The target was a DUF1573 domain-containing protein from Guyparkeria.

Target sequence: MLTLPQTASAAPADREATFKAEVSALSPDELPLQQGMAHGNVAQGDALSVMVISSRVDATRLRIHAGLFFTSVVAGCACTNDPTPMNDEPEYVEVEFEIDRRDGAARVRLLETDG

Starting nanobody, numbered sequentially along the chain: EVQLVESGGGVVQPGGSLRLSCAASGFVESFNKLYWYRQAAGIERELIASIDRDQSVLYVDSVKGRFTISRDNSENTMYLQMNSLRAEDTGLYYCAAFYYYLTGTGSPLNYWGQGTLVTVSS

Computed backbone of the complex, before any changes:
């Protein structure tokens, strides 16, 4: 259950900064990092950085297109017996948040390319 | 430092075409993704298209099928081919880039061009 109540109620001038702070405070499990990573197999959210690419607002919804910078590692059962060190891999995904302006209820999805 | 310079804007009749260019200079090999934005008078700047280093593209619905983004990595130049132009396409067109990797910095770096004006009028 994902909510961004501070972003939903923020004045337009404060919305971007509020969004970045509120998303950075989410548990990484609430973001599609695992589904979107390209290099590793375990996503790490402890150094998440959030960028607003664009936003649109109507009477009931905020739609925010955001970039998420994070890292991943290659991990698995072989790591317990494998001498190869794990290395952080840089990751970047773009997402869309759809936020209900009344209560801050939110959905996030990975943005797909058109080709 | 890094500079983005747009060109190719002008006045065109509805149904016409224009090709915009965005030339990047400086330490540009770090840019994974490049973006086109536009801004009409009295409206916030809106994203219209993006392209990554691997030529994967994204378009907003209002320009799909009419606009084509492309990228020449050897010349560090991005293009926007605009066909079937409409009056609502009038605006100032910007290119933008964000650093792909900035480990150790406190915040991402955003680079913007100065914009090139497109006017669609009869």
């Amino acid at each position: 259950m994902l909510t961004l109540p501070q972003t939903a109620s923020a004045a337009p001038a404060d919305r971007e900064a509020t969004f970045k702070a509120e998303v950075s405070a989410l548990s990484p499990d609430e973001l599609p990092l695992q589904q979107g990573m390209a290099h590793g197999n375990v996503a790490q959210g402890d150094a998440l950085s959030v960028m607003v690419i664009s936003s649109r607002v109507d009477a009931t919804r905020l739609r925010i297109h955001a970039g998420l910078f994070f890292t991943s590692v290659v991990a698995g059962c072989a790591c317990t017996n494998d001498p190869t060190p794990m290395n952080d891999e840089p990751e970047y995904v773009e997402v869309e948040f759809e936020i209900d302006r009344r209560d801050g209820a939110a959905r996030v999805r990975l943005l797909e390319t058109d080709g | 430092e890094v500079q983005l310079v747009e060109s190719g804007g002008g006045v065109v009749q509805p149904g016409g075409s224009l090709r915009l260019s965005c030339a990047a200079s400086g330490f540009v090999e770090s840019f994974n993704k490049l973006y086109w934005y536009r801004q009409a008078a009295g409206i916030e700047r809106e994203l219209i298209a993006s392209i990554d280093r691997d030529q994967s593209v994204l378009y907003v619905d209002s320009v799909k099928g009419r606009f084509t983004i492309s990228r020449d990595n050897s010349e560090n130049t991005m293009y926007l081919q605009m066909n079937s132009l409409r009056a609502e396409d009038t605006g100032l067109y910007y290119c933008a880039a964000f650093y792909y990797y900035l480990t150790g910095t406190g915040s991402p770096l955003n680079y913007w061009g100065q914009g090139t004006l497109v006017t669609v009028s009869s």

Every structure and every effect on binding described here was predicted by computer, and none was measured.

## Step 1: Y101L/P108N

The first swaps, Y101L/P108N, traded an aromatic ring in the binder's CDR3 for leucine and a rigid proline for a polar amide. The starting design had no reliable placement on the target, so the old residues had no assignable contacts. Computed binding went down, and the placement remained uncertain.

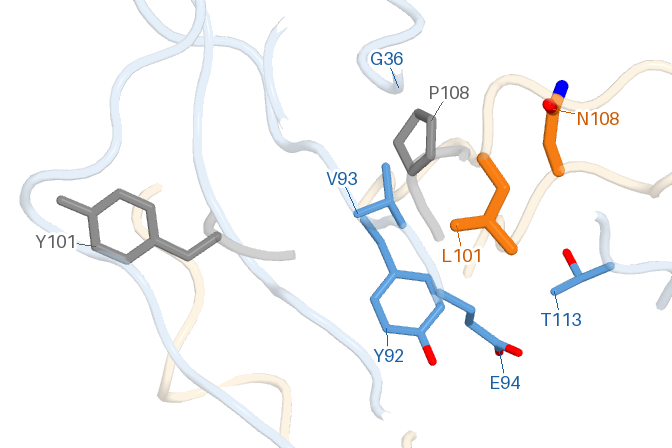
Y101L/P108N near target G36, Y92, V93, E94 and T113 (blue), with old side chains in gray overlaid on the new pose and new ones in orange. In every panel, a dashed line is a polar contact in that particular model; the text follows the consensus of the predictions, so the two can differ.

## Step 2: K33Y/S56R

K33Y/S56R removed a positive charge from CDR1 and added one to CDR2. The variant scored below its parent, still the starting design, and gave no dependable pose to explain why.

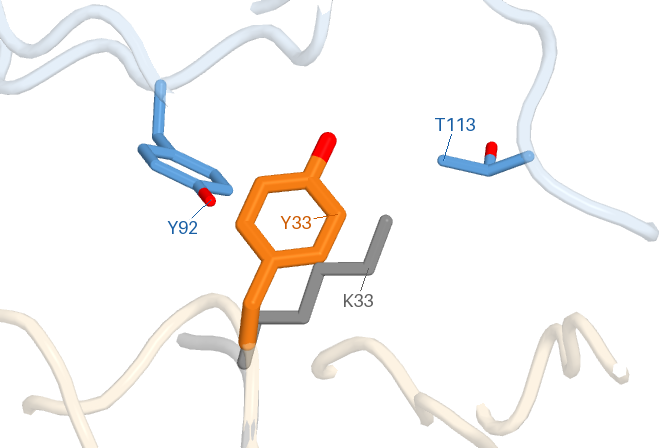
K33Y with target Y92 and T113, the old binder overlaid on the new pose.

## Step 3: K33Y/G106F

K33Y/G106F paired the same CDR1 tyrosine with a phenylalanine in place of a flexible CDR3 glycine. Predicted affinity decreased. The binding mode was again unresolved, and although both K33Y variants had lost ground, neither isolated that swap.

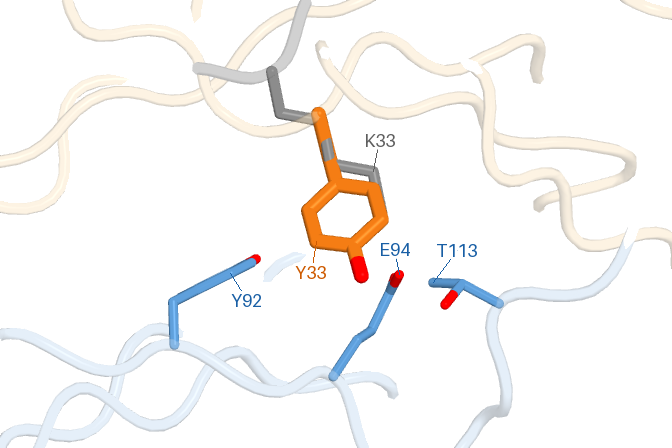
K33Y with target Y92, E94 and T113.

## Step 4: S56Y/P108D

S56Y/P108D put a large aromatic into CDR2 and an acid into CDR3. The pair was predicted to destabilize the complex. No trustworthy contacts emerged to suggest a cause.

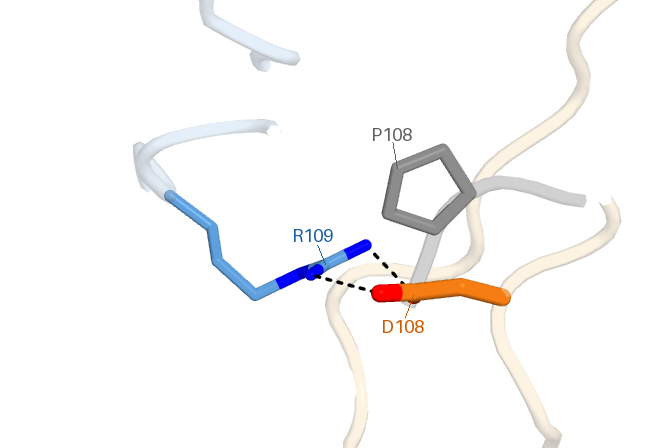
P108D with target R109, the old binder overlaid on the new pose.

## Step 5: V57T

V57T kept the branched shape of a CDR2 side chain while exchanging a methyl for a hydroxyl. This nanobody was predicted to bind more weakly, and its position was too uncertain to interpret.

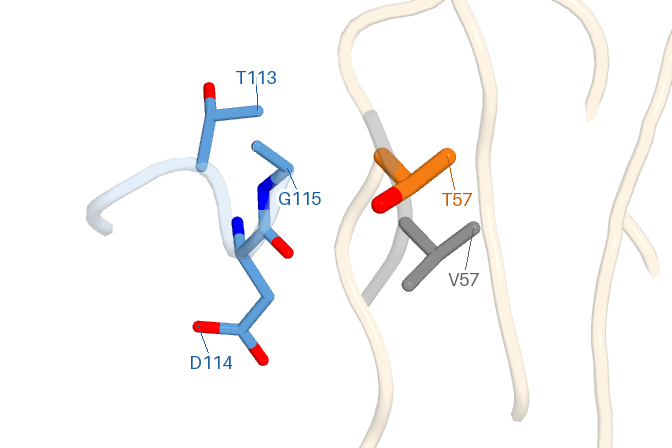
V57T with target T113, D114 and G115.

## Step 6: L58Y/Y59N

L58Y/Y59N shifted a CDR2 tyrosine one place earlier and left an asparagine behind. Computed binding fell, with no settled pose, so the starting design remained the parent.

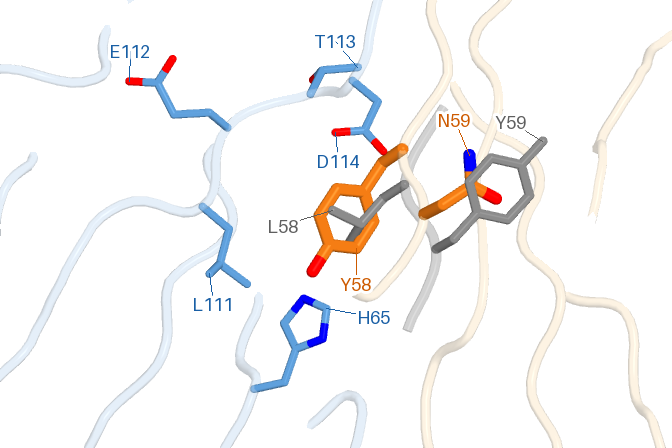
L58Y/Y59N with target H65 and L111 through D114.

## Step 7: G106F/N110L

G106F/N110L gave CDR3 two hydrophobic side chains, replacing a glycine and an asparagine whose contacts were undefined. Predicted affinity increased, and this became the parent.

The binder now had a defined pose, with L110 against I53 on a target strand, while F106 found no consistent partner. Leucine can cover an exposed isoleucine without burying a polar amide, which may have helped, but the two swaps were not separated.

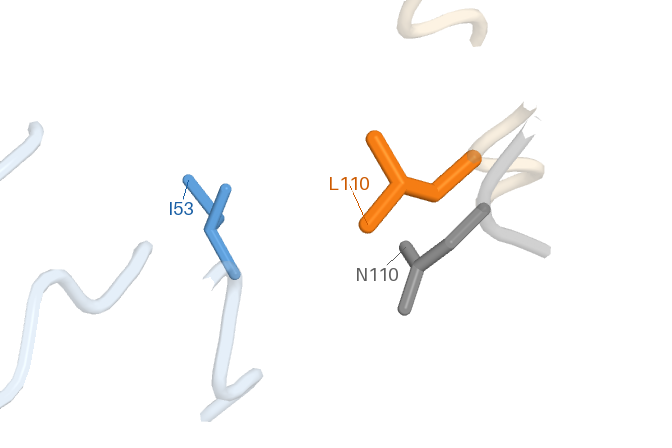
N110L with target I53, the old binder overlaid on the new pose.

## Step 8: Y100F/T105P

Y100F/T105P removed a hydroxyl from Y100, which lay against target F69 and Y92, and put proline at a CDR3 position with no lasting target contact. Computed binding went up sharply, and both swaps were carried forward.

F100 kept the same aromatic partners, and P105 still made no steady contact. In CDR1, Y35 gained packing with target I53, while K33 lost its packing with target E94. Phenylalanine may have spared the cost of burying a hydroxyl, and proline may have stiffened the loop in a useful shape; either or both could account for the gain.

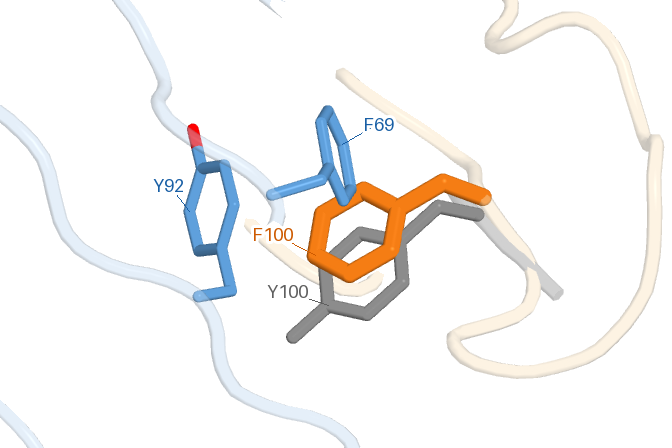
Y100F with target F69 and Y92.

## Step 9: F100Y/L110V

F100Y/L110V added a hydroxyl to the ring touching target F69 and Y92 and shortened the leucine that now touched target M51 and I53. The variant scored far below the parent.

It no longer had a reliable pose. Extra polarity at 100 and shorter reach at 110 could each have disturbed the hydrophobic contact, and their shares could not be told apart.

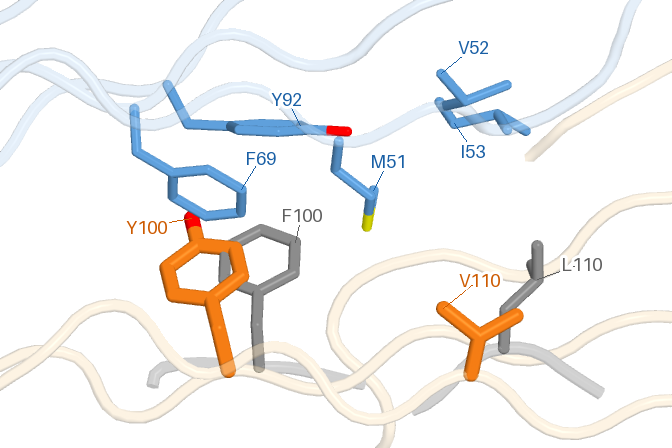
F100Y/L110V with target M51, V52, I53, F69 and Y92.

## Step 10: L102H

L102H placed a polar imidazole where a CDR3 leucine rested on target F69 and P90. Predicted affinity decreased steeply, and leucine was retained.

H102 made no persistent contact. Binder Y35 also lost target I53, F100 lost target Y92, and L110 lost target M51, although K33 regained target E94. Histidine probably suited this nonpolar patch poorly, and the disturbance seemed to spread across the interface.

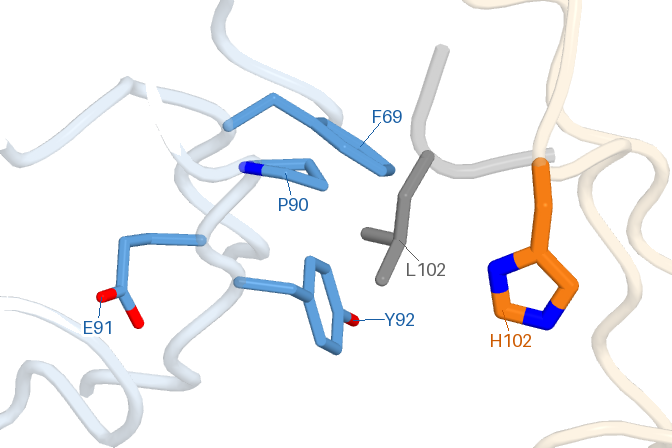
L102H with target F69, P90, E91 and Y92.

## Step 11: F98L

F98L put a smaller, aliphatic side chain in place of a CDR3 ring that contacted target M51, F69 and Y92. The variant was predicted to bind more tightly and became the parent.

L98 held on to target M51 and Y92 but not F69. Binder K33 recovered its packing with target E94, and L110 gave up target M51. The contacts alone did not explain the gain, though a less bulky hydrophobe may have let its neighbors settle more comfortably.

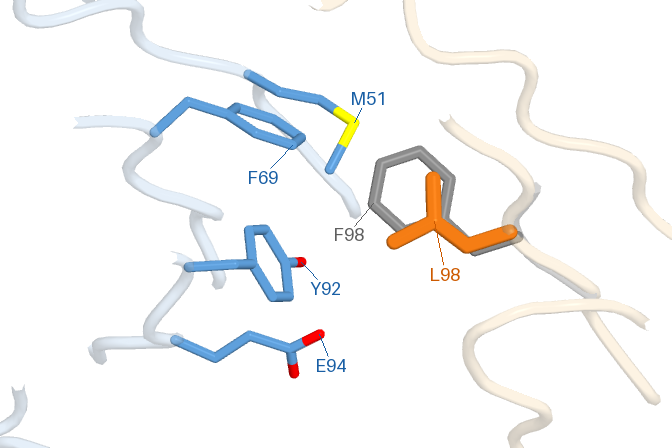
F98L with target M51, F69, Y92 and E94.

## Step 12: L58G

L58G removed the CDR2 side chain that lay against target L111. Computed binding went down, leaving the parent unchanged.

G58 only grazed target T113, and framework W112 lost its packing with target S54. The likely cost was the missing leucine-to-leucine contact, perhaps compounded by a more flexible backbone.

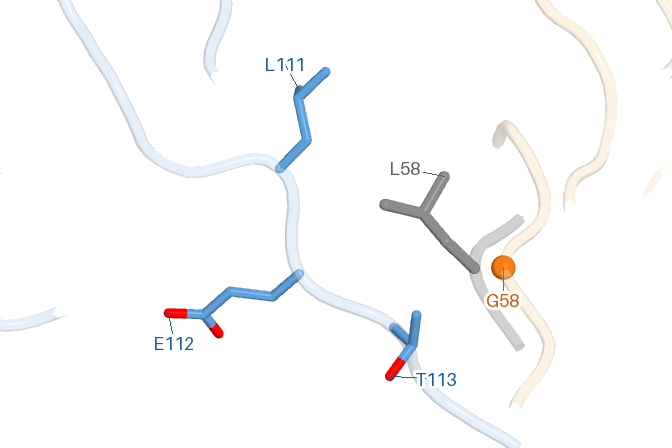
L58G with target L111, E112 and T113.

## Step 13: D52T/L58Y

D52T/L58Y neutralized a CDR2 aspartate that had no regular target partner and enlarged the residue facing target L111. The pair scored below the parent and was not kept.

T52 stayed unengaged, and Y58 still reached target L111. In the framework, Y37 gained target I53 while W112 lost target S54. Tyrosine may have fitted less well than leucine, but the aspartate could also have mattered to the loop's shape.

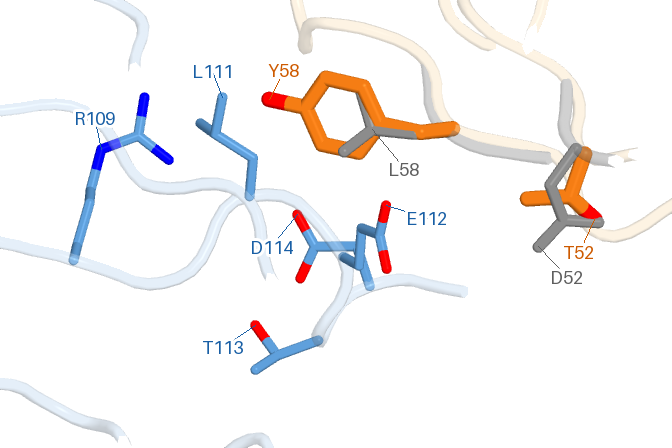
D52T/L58Y with target R109 and L111 through D114.

## Step 14: F100V

F100V exchanged the ring lying against target F69 and Y92 for a short, branched hydrophobe. This was predicted to destabilize the complex severely, and the parent stood.

V100 touched target F69 but no longer Y92, and binder W112 again lost target S54. New contacts did not compensate: binder Y37 with target I53, F106 with target F70, and a backbone hydrogen bond from Y59 to target D114. Being hydrophobic was apparently not enough at 100 without the size to span both target rings.

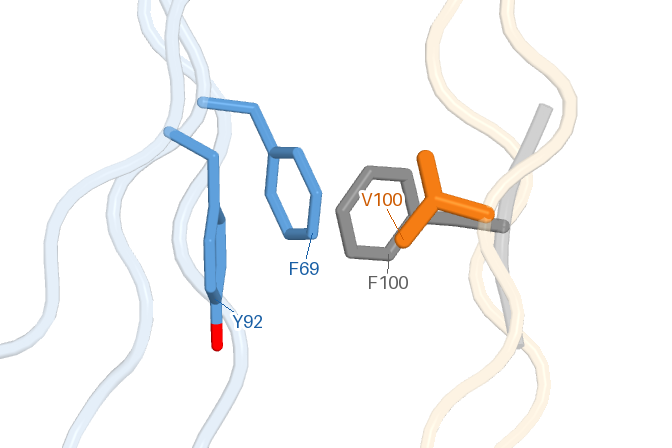
F100V with target F69 and Y92.

## Step 15: S56R/F100M

S56R/F100M replaced the CDR2 serine beside target T113 with arginine, and the ring on target F69 and Y92 with a flexible thioether. Predicted affinity decreased, and neither swap was adopted.

R56 contacted target T113 and G115, M100 reached both target rings, and the framework contacts shifted as in step 13. Methionine's length may explain why the loss was milder than with valine, though the arginine clouded that comparison.

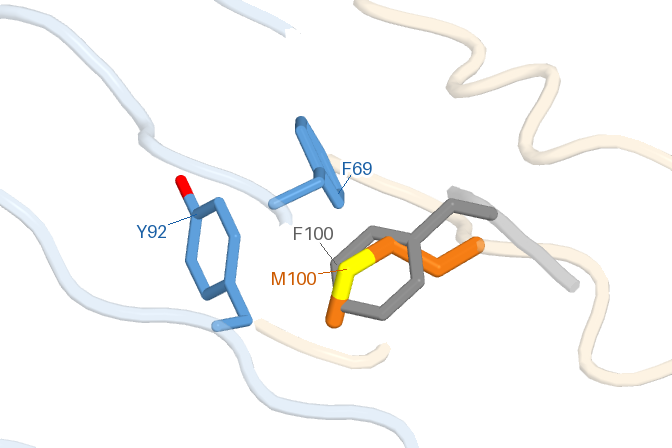
F100M with target F69 and Y92.

## Step 16: S56T/F100P

S56T/F100P added a methyl to the serine touching target T113 and put proline in place of the ring on target F69 and Y92. The design was predicted to bind far more weakly and was set aside.

Its placement became uncertain. Proline both removed the ring and constrained the CDR3 backbone, making it the likelier cause, although threonine was not tested alone.

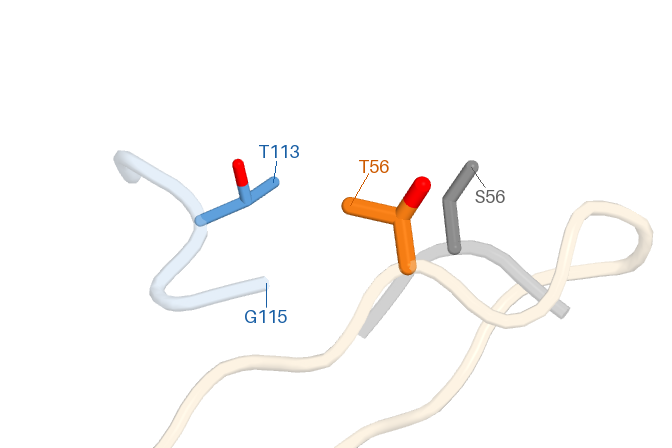
S56T with target T113 and G115.

## Step 17: L58V

L58V shortened the side chain against target L111 by one carbon while keeping it hydrophobic. Computed binding dropped, and the parent was kept.

V58 contacted target T113 instead of L111. Binder Y59 gained packing and a backbone hydrogen bond with target D114, Y37 gained target I53, and W112 lost target S54. Together with the glycine result, this suggested that position 58 needed enough length to reach target L111.

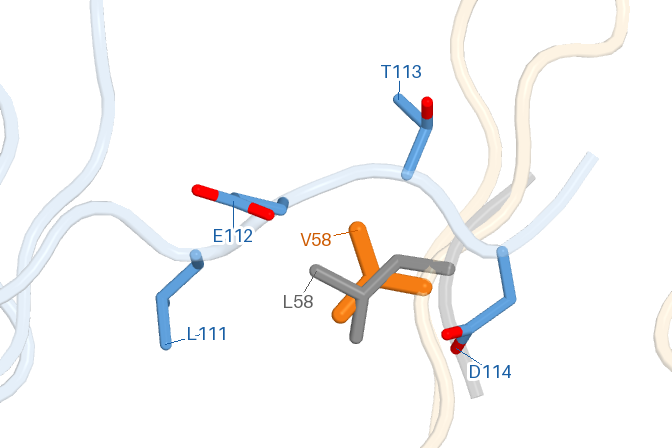
L58V with target L111, E112, T113 and D114.

## The resulting design

The best design was the one from step 11, carrying F98L/Y100F/T105P/G106F/N110L. It scored far above the start and had a confidently predicted interface.

Final sequence: EVQLVESGGGVVQPGGSLRLSCAASGFVESFNKLYWYRQAAGIERELIASIDRDQSVLYVDSVKGRFTISRDNSENTMYLQMNSLRAEDTGLYYCAALYFYLTGPFSPLLYWGQGTLVTVSS

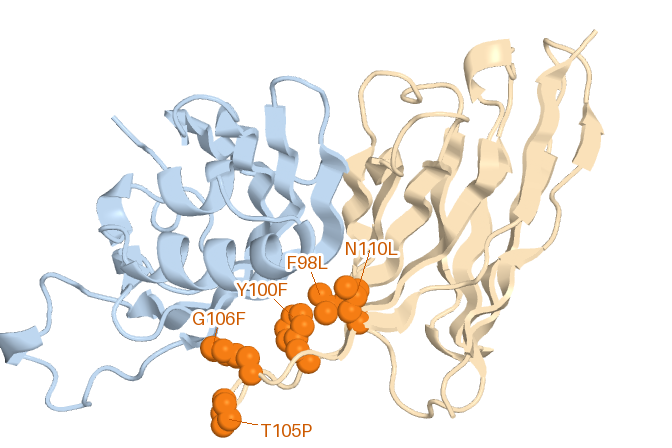
The whole final complex, with the target in pale blue, the binder in pale orange and the side chains that differ from the start as orange spheres.

## What the target wants

The predictions favored a hydrophobic CDR3 spread over target M51, I53, F69, P90 and Y92. In the final model, binder L98 met target M51 and Y92, F100 spanned F69 and Y92, P108 met M51 and F69, and L110 covered I53. Binder F106 lay on target F69 and P90, the patch that L102 had touched in an earlier parent.

Polar contacts bordered this core. Binder K33 formed a salt bridge, and Y35 a hydrogen bond, with target E94. Framework Y37 hydrogen-bonded to target S54 and H65, and E46 paired with target R56. In CDR2, V57 made a backbone-to-backbone hydrogen bond with target D114, while L58 rested on target L111. Most of the polar contacts were never probed directly.

Size and shape appeared to matter along with hydrophobicity. The predictions favored phenylalanine at 100 and leucine at 58, 98 and 102, each supported by a single swap, while P105, F106 and L110 were favored only as members of pairs. They argued against histidine at 102, a short side chain at 58 or 100 and, on the less direct evidence of paired swaps, tyrosine at 58 and tyrosine, methionine or proline at 100.